Minibinder variants against an archaeal KRR1 KH domain-containing protein

Target, the archaeal KRR1 small subunit processome component second KH domain-containing protein (possibly a single domain of it): MQTVYIPKERLRRLKQDRGQVSRVEKLCNCKISIDTDNEFVEVSGEAYGEYTAKNIVYAFGRGFEMDLACKLSEMDYYFSSINLDEALSSEKRIKQVKARIIGESGRTKTYIEQVSGAKISIYGNTVSFIGRIEEINEAETAVNTLIDGGTHRLAYIKMEAAHRKNKADAKKAAF

Starting binder, 65 residues: MSDKEKLIKLKKKTEKMIEFLKIYGSPKSIFYVPPTKRSSSSIKNQIEQLKKFIKFIDEEIKKLE

Computed backbone of the complex, before any changes:
Amino acid sequence: MQTVYIPKERLRRLKQDRGQVSRVEKLCNCKISIDTDNEFVEVSGEAYGEYTAKNIVYAFGRGFEMDLACKLSEMDYYFSSINLDEALSSEKRIKQVKARIIGESGRTKTYIEQVSGAKISIYGNTVSFIGRIEEINEAETAVNTLIDGGTHRLAYIKMEAAHRKNKADAKKAAF
Amino acid sequence: MSDKEKLIKLKKKTEKMIEFLKIYGSPKSIFYVPPTKRSSSSIKNQIEQLKKFIKFIDEEIKKLE
């Protein structure tokens, strides 16, 4: 049995839509129970199903929709998260960095997703990623540059260079 | 897919997480490691936790043999 703690708001969404929970139960061959009083989810099953469903539920808790979170059952998909509380010294800096990562009208986030292929969720004080390992590397390169105070131009240059390198490495492996 | 094949898949995913941390690791980024609530920010500690998870998976595979 595994326990997953997710934000109260995300927990309420799971309780309101049992179909999403049933989808994960079927996908992972597990049983999921929601404990609203103690604000957690319990997952029971064989080892693979428990840990895979735990990963899916945790990603949902970081703001991803269930369709995307369920991709974590696939061989090639990974979840990564940056805790801005640990990376930055103040709530003011966290707000500023979140705004920089999102960008005007969401344009920065959209561009990072387009170049890398990774999906990004900014929820509370975390920035989370779902994608293939190379995609996460590229997206995190841009996001870490912005967290460190770099310009958007610098973040894009570094990410695009990582993307070209990863694309070149994939081409060499194919020959 | 058999239960054993699923565990082997999970082991391979975990090994790739270790490889990624060794090459590109940043103390800001944490792969979610299913057996723990939250990994340490230290890259060394994250790799250690992932290795412990691999040992757990190997034990589960052995139960199926």

The binder's first helix lay across target Tyr48, Met75, Tyr78, Ile133 and Asn137. Its loop followed the target strand around Ser81, and its second helix met target Ala47 and Tyr51. All structures and binding outcomes here were computed predictions, not measurements.

1. The p.Phe20Tyr variant was predicted to bind more tightly than the starting design and became the current lead. In the first helix, the ring still rested against target Ile133 and Asn137, while the added hydroxyl donated a hydrogen bond to target Glu140. Gaining a polar partner without giving up packing probably explained the improvement.

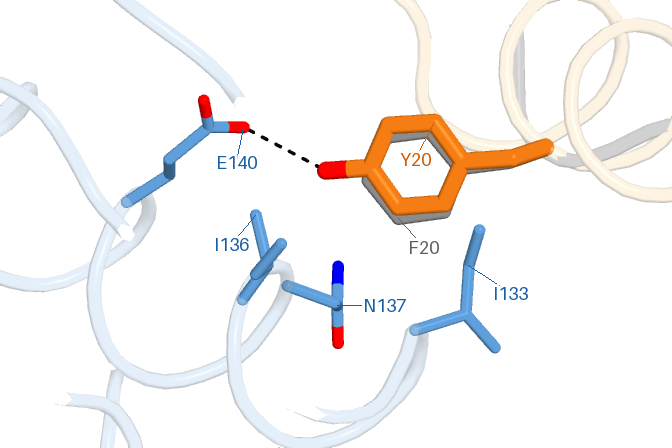
The p.Phe20Tyr change, old side chain gray and new orange, with target Ile133, Asn137 and Glu140 in blue. Here and below, any dashes link polar atoms that lie close in one sampled model; the text goes by what most predictions agree on, which may be fewer bonds.

2. Modeled next was p.Lys9Gln+p.Pro27Asn+p.Lys28Arg+p.Ser29Met, which appeared to enhance binding; all four changes were carried forward. In the loop, Arg28 kept lysine's salt bridge to target Asp148 and added hydrogen bonds to target Asn144 and, backbone to backbone, target Asn83. Gln9 stayed against target Met75, Asn27 grazed target Glu86, and Met29 gave up serine's hydrogen bond to target Glu140. Arginine's branched charged end can serve several partners, but its contribution was not isolated.

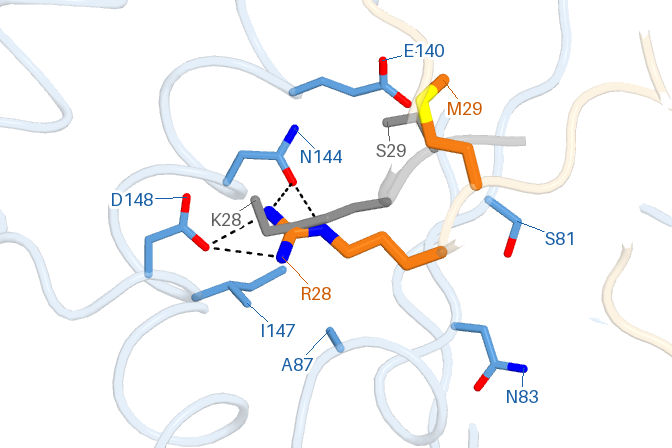
The p.Lys28Arg+p.Ser29Met changes with target Asn83, Glu140, Asn144 and Asp148.

3. Following p.Met17Glu+p.Arg28Lys+p.Ile30Arg+p.Phe31Tyr, predicted binding was severely impaired relative to the current lead. The variant could not be placed reliably, so its contacts were unknown. Met17 had lain against target Tyr78, and Phe31 against target Phe79, Ser80 and Ile133. More polar groups may have suited these largely hydrophobic surfaces poorly.

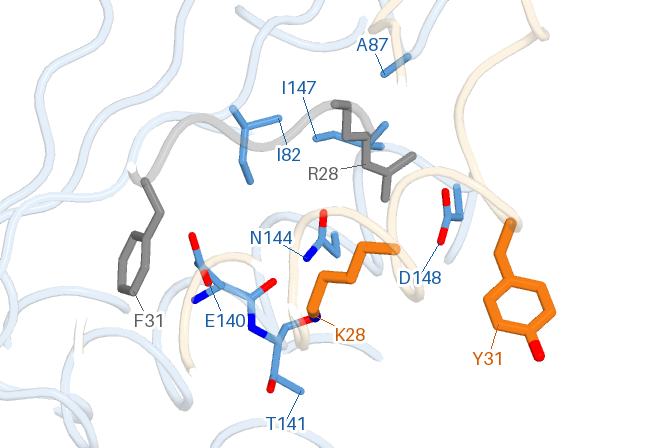
The p.Arg28Lys+p.Phe31Tyr changes, laid onto the earlier pose, with target Ile82, Glu140 and Asp148.

4. For p.Arg28Met, predicted binding was down. Methionine found no lasting partner, the binder shifted, and Phe31 left target Ser80 and Ile133. A neutral side chain apparently could not replace arginine's bonds to target Asn144 and Asp148 in anchoring the loop.

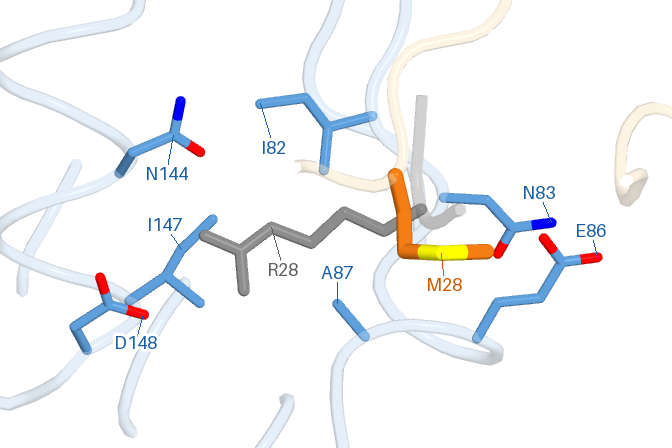
The p.Arg28Met change with target Ile82, Asn144 and Asp148.

5. The p.Met29His variant was predicted to bind less tightly than the current lead. Methionine had only brushed target Ser80, Ser81 and Glu140, whereas histidine hydrogen-bonded to that glutamate. Arg28 lost contact with target Glu86, and Phe31 with target Phe79. The contacts did not clearly explain the decline, and an extra hydrogen bond was no guarantee of a gain.

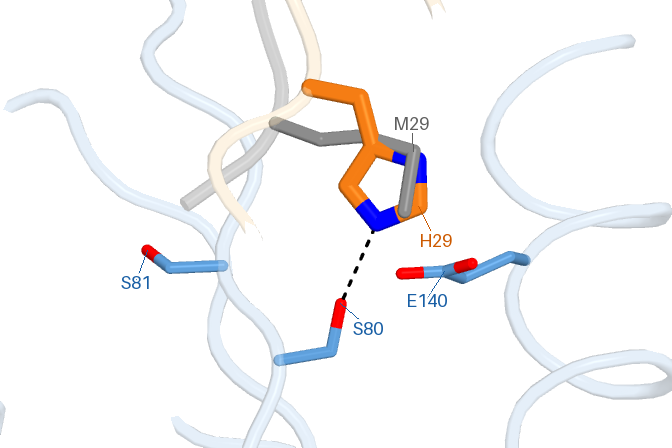
The p.Met29His change with target Ser80, Ser81 and Glu140.

6. When modeled, p.Leu10Gln+p.Lys12Leu+p.Tyr24Phe+p.Arg28Ile appeared to impair binding greatly. Leu12 settled against target Met75, but Gln10 lost leucine's packing with target Tyr48 and Tyr51, and Phe24 only skimmed target Asn137. Ile28 still touched target Ile82 and Ala87 but made none of arginine's polar bonds. Losses in both helix and loop may have added up.

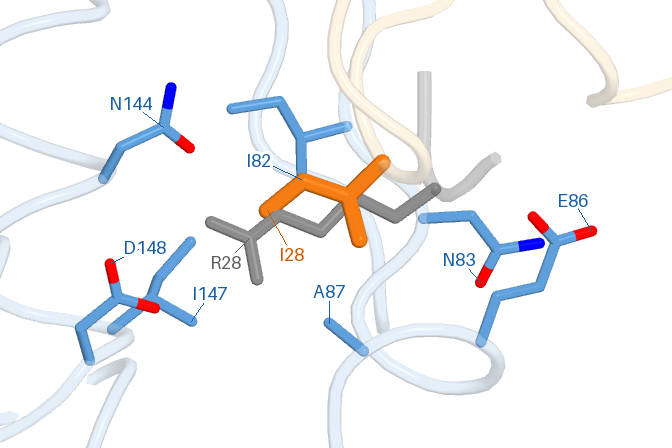
The p.Arg28Ile change with target Ile82, Ala87 and Asp148.

7. Following p.Tyr20Gln, the complex showed weaker predicted binding. Glutamine stayed against target Ile133 and hydrogen-bonded to target Asn137, but no longer bonded to target Glu140. The site seemed to prefer tyrosine's broad ring and longer reach.

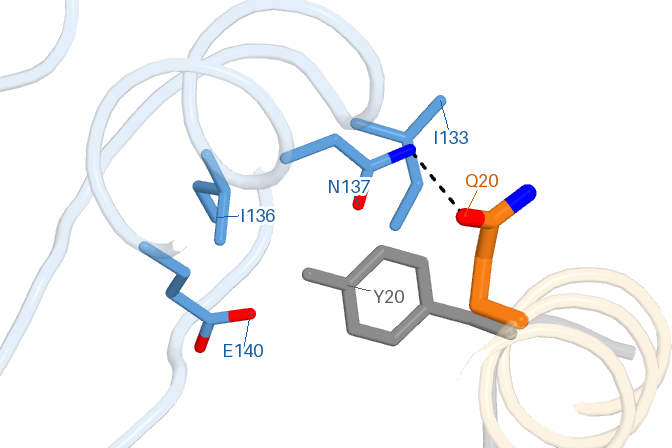
The p.Tyr20Gln change with target Ile133, Asn137 and Glu140.

8. For p.Leu10Thr, predicted binding was sharply down. Leucine in the first helix had packed against target Tyr48 and Tyr51, while threonine scarcely reached the former. Shorter, more polar and less suited to a helix, it probably left this aromatic patch poorly covered.

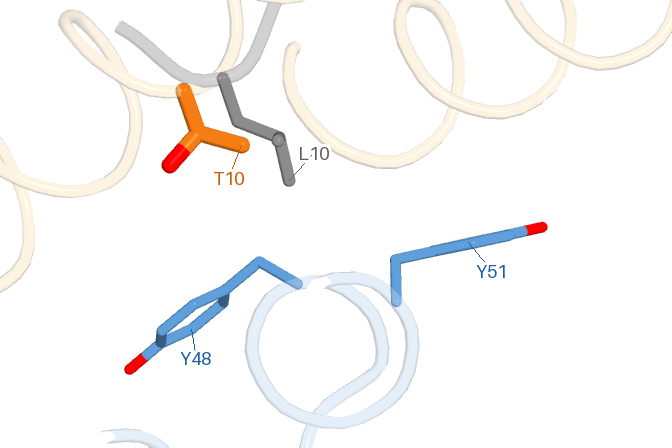
The p.Leu10Thr change with target Tyr48 and Tyr51.

9. The p.Phe31Gly variant was predicted to bind far less tightly than the current lead. Glycine made a backbone hydrogen bond with target Phe79, but the ring's packing against target Phe79, Ser80 and Ile133 was gone, and the binder moved. The ring had probably secured the loop between the target's strand and helix, and glycine may also have made the loop more flexible.

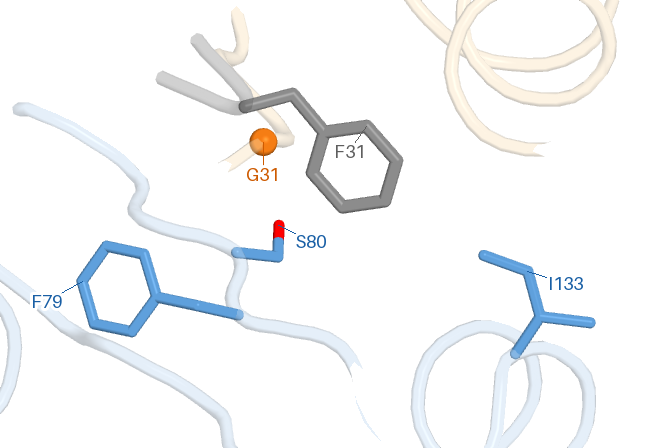
The p.Phe31Gly change with target Phe79, Ser80 and Ile133.

10. Modeling of p.Tyr20Glu suggested impaired binding. Glutamate retained only the contact with target Ile133, losing target Asn137 and Glu140. Like glutamine it lacked the ring, and its negative charge was probably a poor match for the target glutamate.

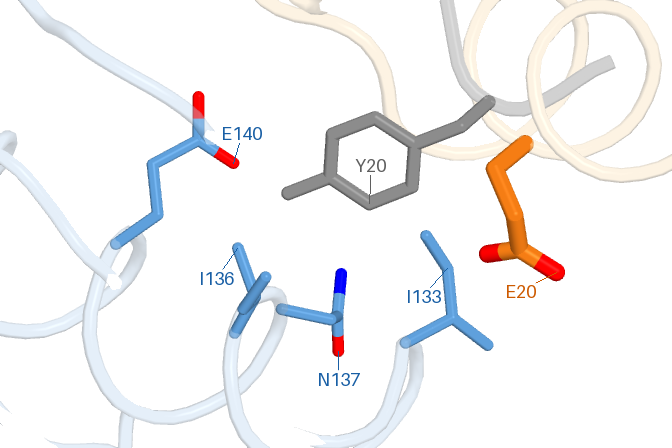
The p.Tyr20Glu change with target Ile133, Asn137 and Glu140.

11. Following p.Phe53Tyr, predicted binding weakened. Either ring in the second helix lay against target Tyr51, but here, unlike at binder position 20, the hydroxyl gained no hydrogen bond. In the loop, Tyr32 picked up target Tyr58 and Phe79 while Val33 left target Lys54 and Asn55. These mixed shifts offered no clear cause.

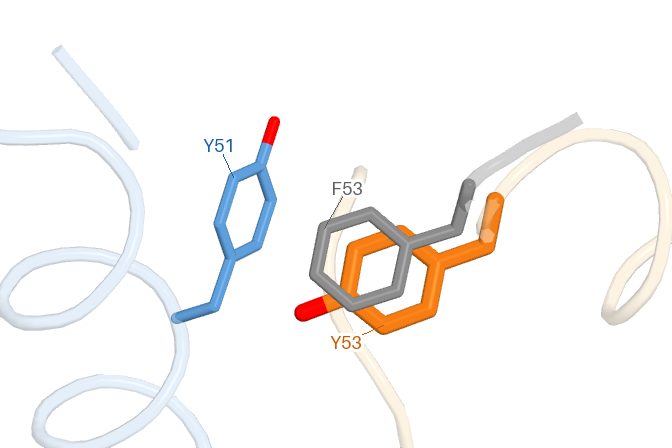
The p.Phe53Tyr change with target Tyr51.

12. For p.Lys13Glu, computed binding was down. From the first helix, lysine had donated hydrogen bonds to the backbone of target Leu72 and Tyr77. Glutamate instead bonded to the backbone of target Asp76, close to that residue's negative charge. A target loop presenting carbonyl oxygens and an acid probably favored a positive donor.

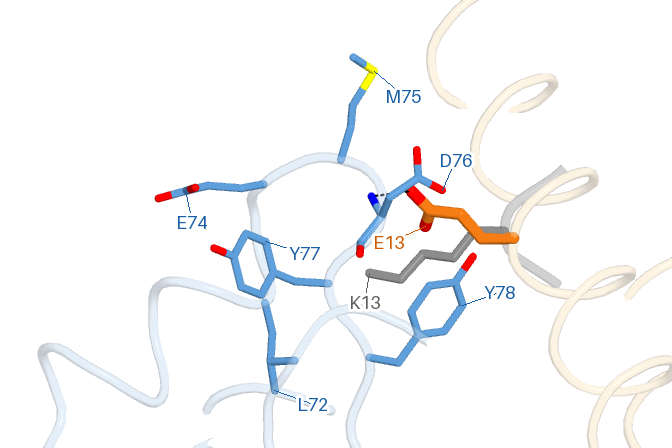
The p.Lys13Glu change with target Leu72, Asp76 and Tyr77.

13. The p.Pro35Arg variant was predicted to bind about as tightly as the current lead and was not kept. Proline in the loop had grazed target Tyr5, and arginine made only glancing contacts with target Gln2, Thr3, Tyr5 and Lys54. Arg28 lost target Asn83 and Glu86, and Phe31 lost target Phe79, as in variants 7, 10 and 12, so those losses alone probably did not explain the earlier declines.

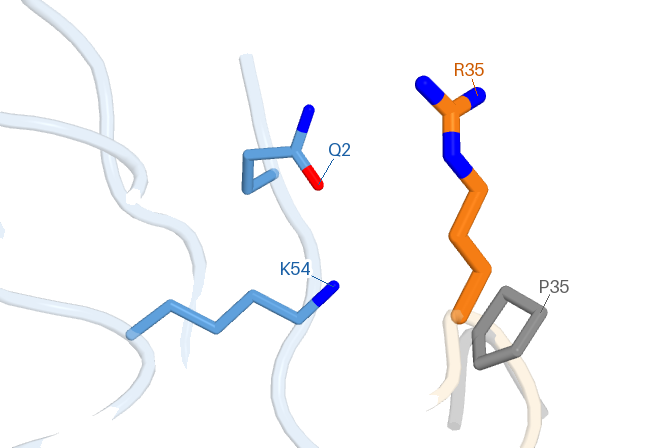
The p.Pro35Arg change with target Gln2 and Lys54.

14. Modeled here was p.Arg28Leu, which appeared to impair binding. Leucine lay against target Ser80, without the bonds to target Asn83, Asn144 and Asp148. As with methionine, hydrophobic bulk seemed no substitute for arginine's polar end.

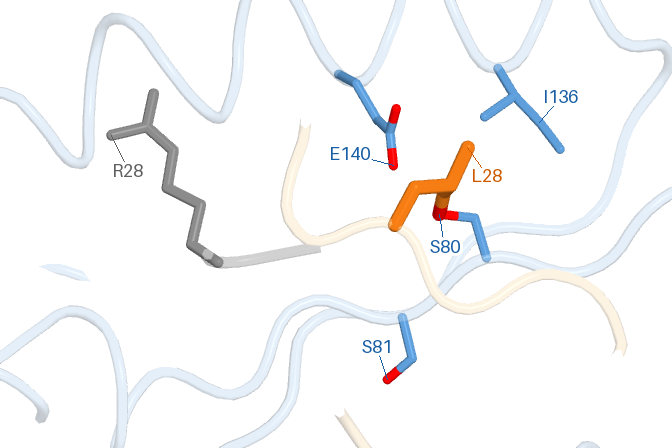
The p.Arg28Leu change, with the old binder laid onto the new pose, beside target Ser80, Ser81, Ile136 and Glu140.

15. Following p.Leu10Tyr+p.Lys13Ile+p.Arg28Tyr+p.Ser40Asp, the complex showed much weaker predicted binding. Tyr10 kept target Tyr48 but traded target Tyr51 for target Met75. Ile13 lost the bonds to the target backbone, Tyr28 those to target Asn144 and Asp148, and Asp40 the one to target Glu86. Much of the packing survived, which pointed to the missing polar bonds without singling out one change.

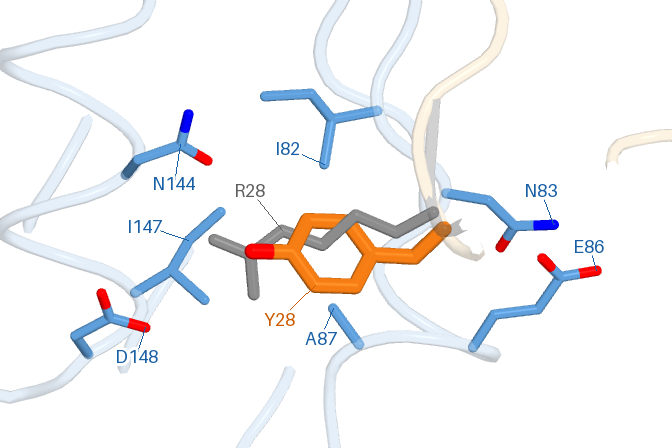
The p.Arg28Tyr change with target Asn83, Asn144 and Asp148.

16. For p.Lys6Tyr+p.Lys13Leu+p.Pro34Met+p.Pro35Val, predicted binding was steeply down. No dependable arrangement of the complex emerged, so contacts could not explain the result. Leucine could not supply the side-chain hydrogen bonds of Lys13, and removing both prolines may have loosened the loop.

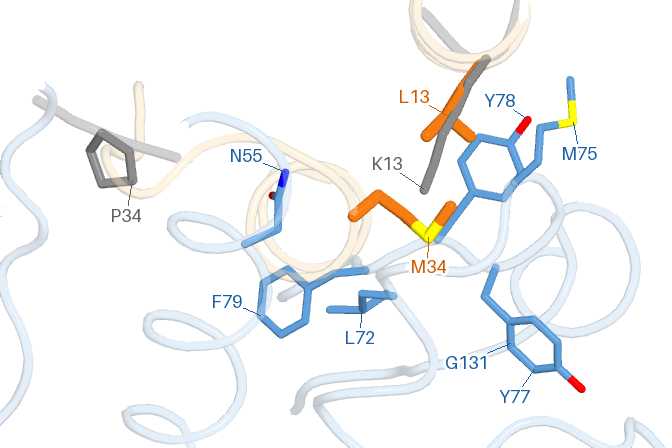
The p.Lys13Leu+p.Pro34Met changes, laid onto the earlier pose, with target Asn55, Leu72, Tyr77 and Phe79.

17. The p.Ser39Pro variant was predicted to bind more tightly than the current lead and replaced it. Serine had no stable partner, whereas proline packed against target Tyr58, which Pro34 no longer touched. Val33 gained a backbone hydrogen bond to target Lys54, and Arg28 reached target Ile147. Proline sits well against aromatic rings and may also have steadied the loop.

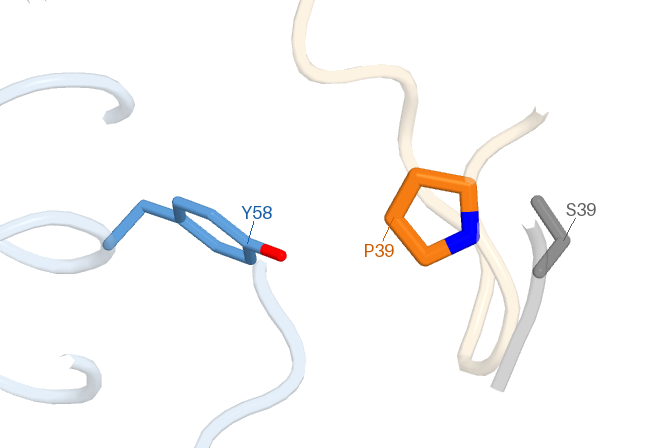
The p.Ser39Pro change with target Tyr58.

The best design carried p.Lys9Gln+p.Phe20Tyr+p.Pro27Asn+p.Lys28Arg+p.Ser29Met+p.Ser39Pro. It was predicted to bind far better than the starting binder, and its interface was modeled with confidence.

Final sequence: MSDKEKLIQLKKKTEKMIEYLKIYGSNRMIFYVPPTKRPSSSIKNQIEQLKKFIKFIDEEIKKLE

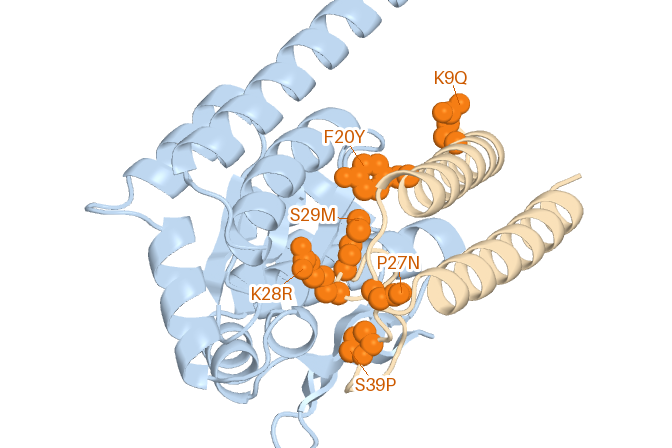
The final complex, target pale blue and binder pale orange, with side chains that differ from the start as orange spheres.

In the binder's first helix, the predictions favored leucine at position 10 against target Tyr48 and Tyr51, lysine at 13 for the target backbone around Tyr77, and tyrosine at 20 to pack against target Ile133 and Asn137 while bonding to target Glu140. In the loop, they favored arginine at 28 for target Asn144 and Asp148, phenylalanine at 31 against target Phe79 and Ile133, and proline at 39 against target Tyr58. The backbones of Arg28 and Ile30 also paired with the target strand. Methionine was preferred over histidine at binder position 29 and phenylalanine over tyrosine at 53, while 35 tolerated arginine.

The predictions argued against shrinking the hydrophobic side chains at binder positions 10 and 31, placing an acid at 13, replacing Tyr20 with glutamine or glutamate, and exchanging Arg28 for a hydrophobic residue.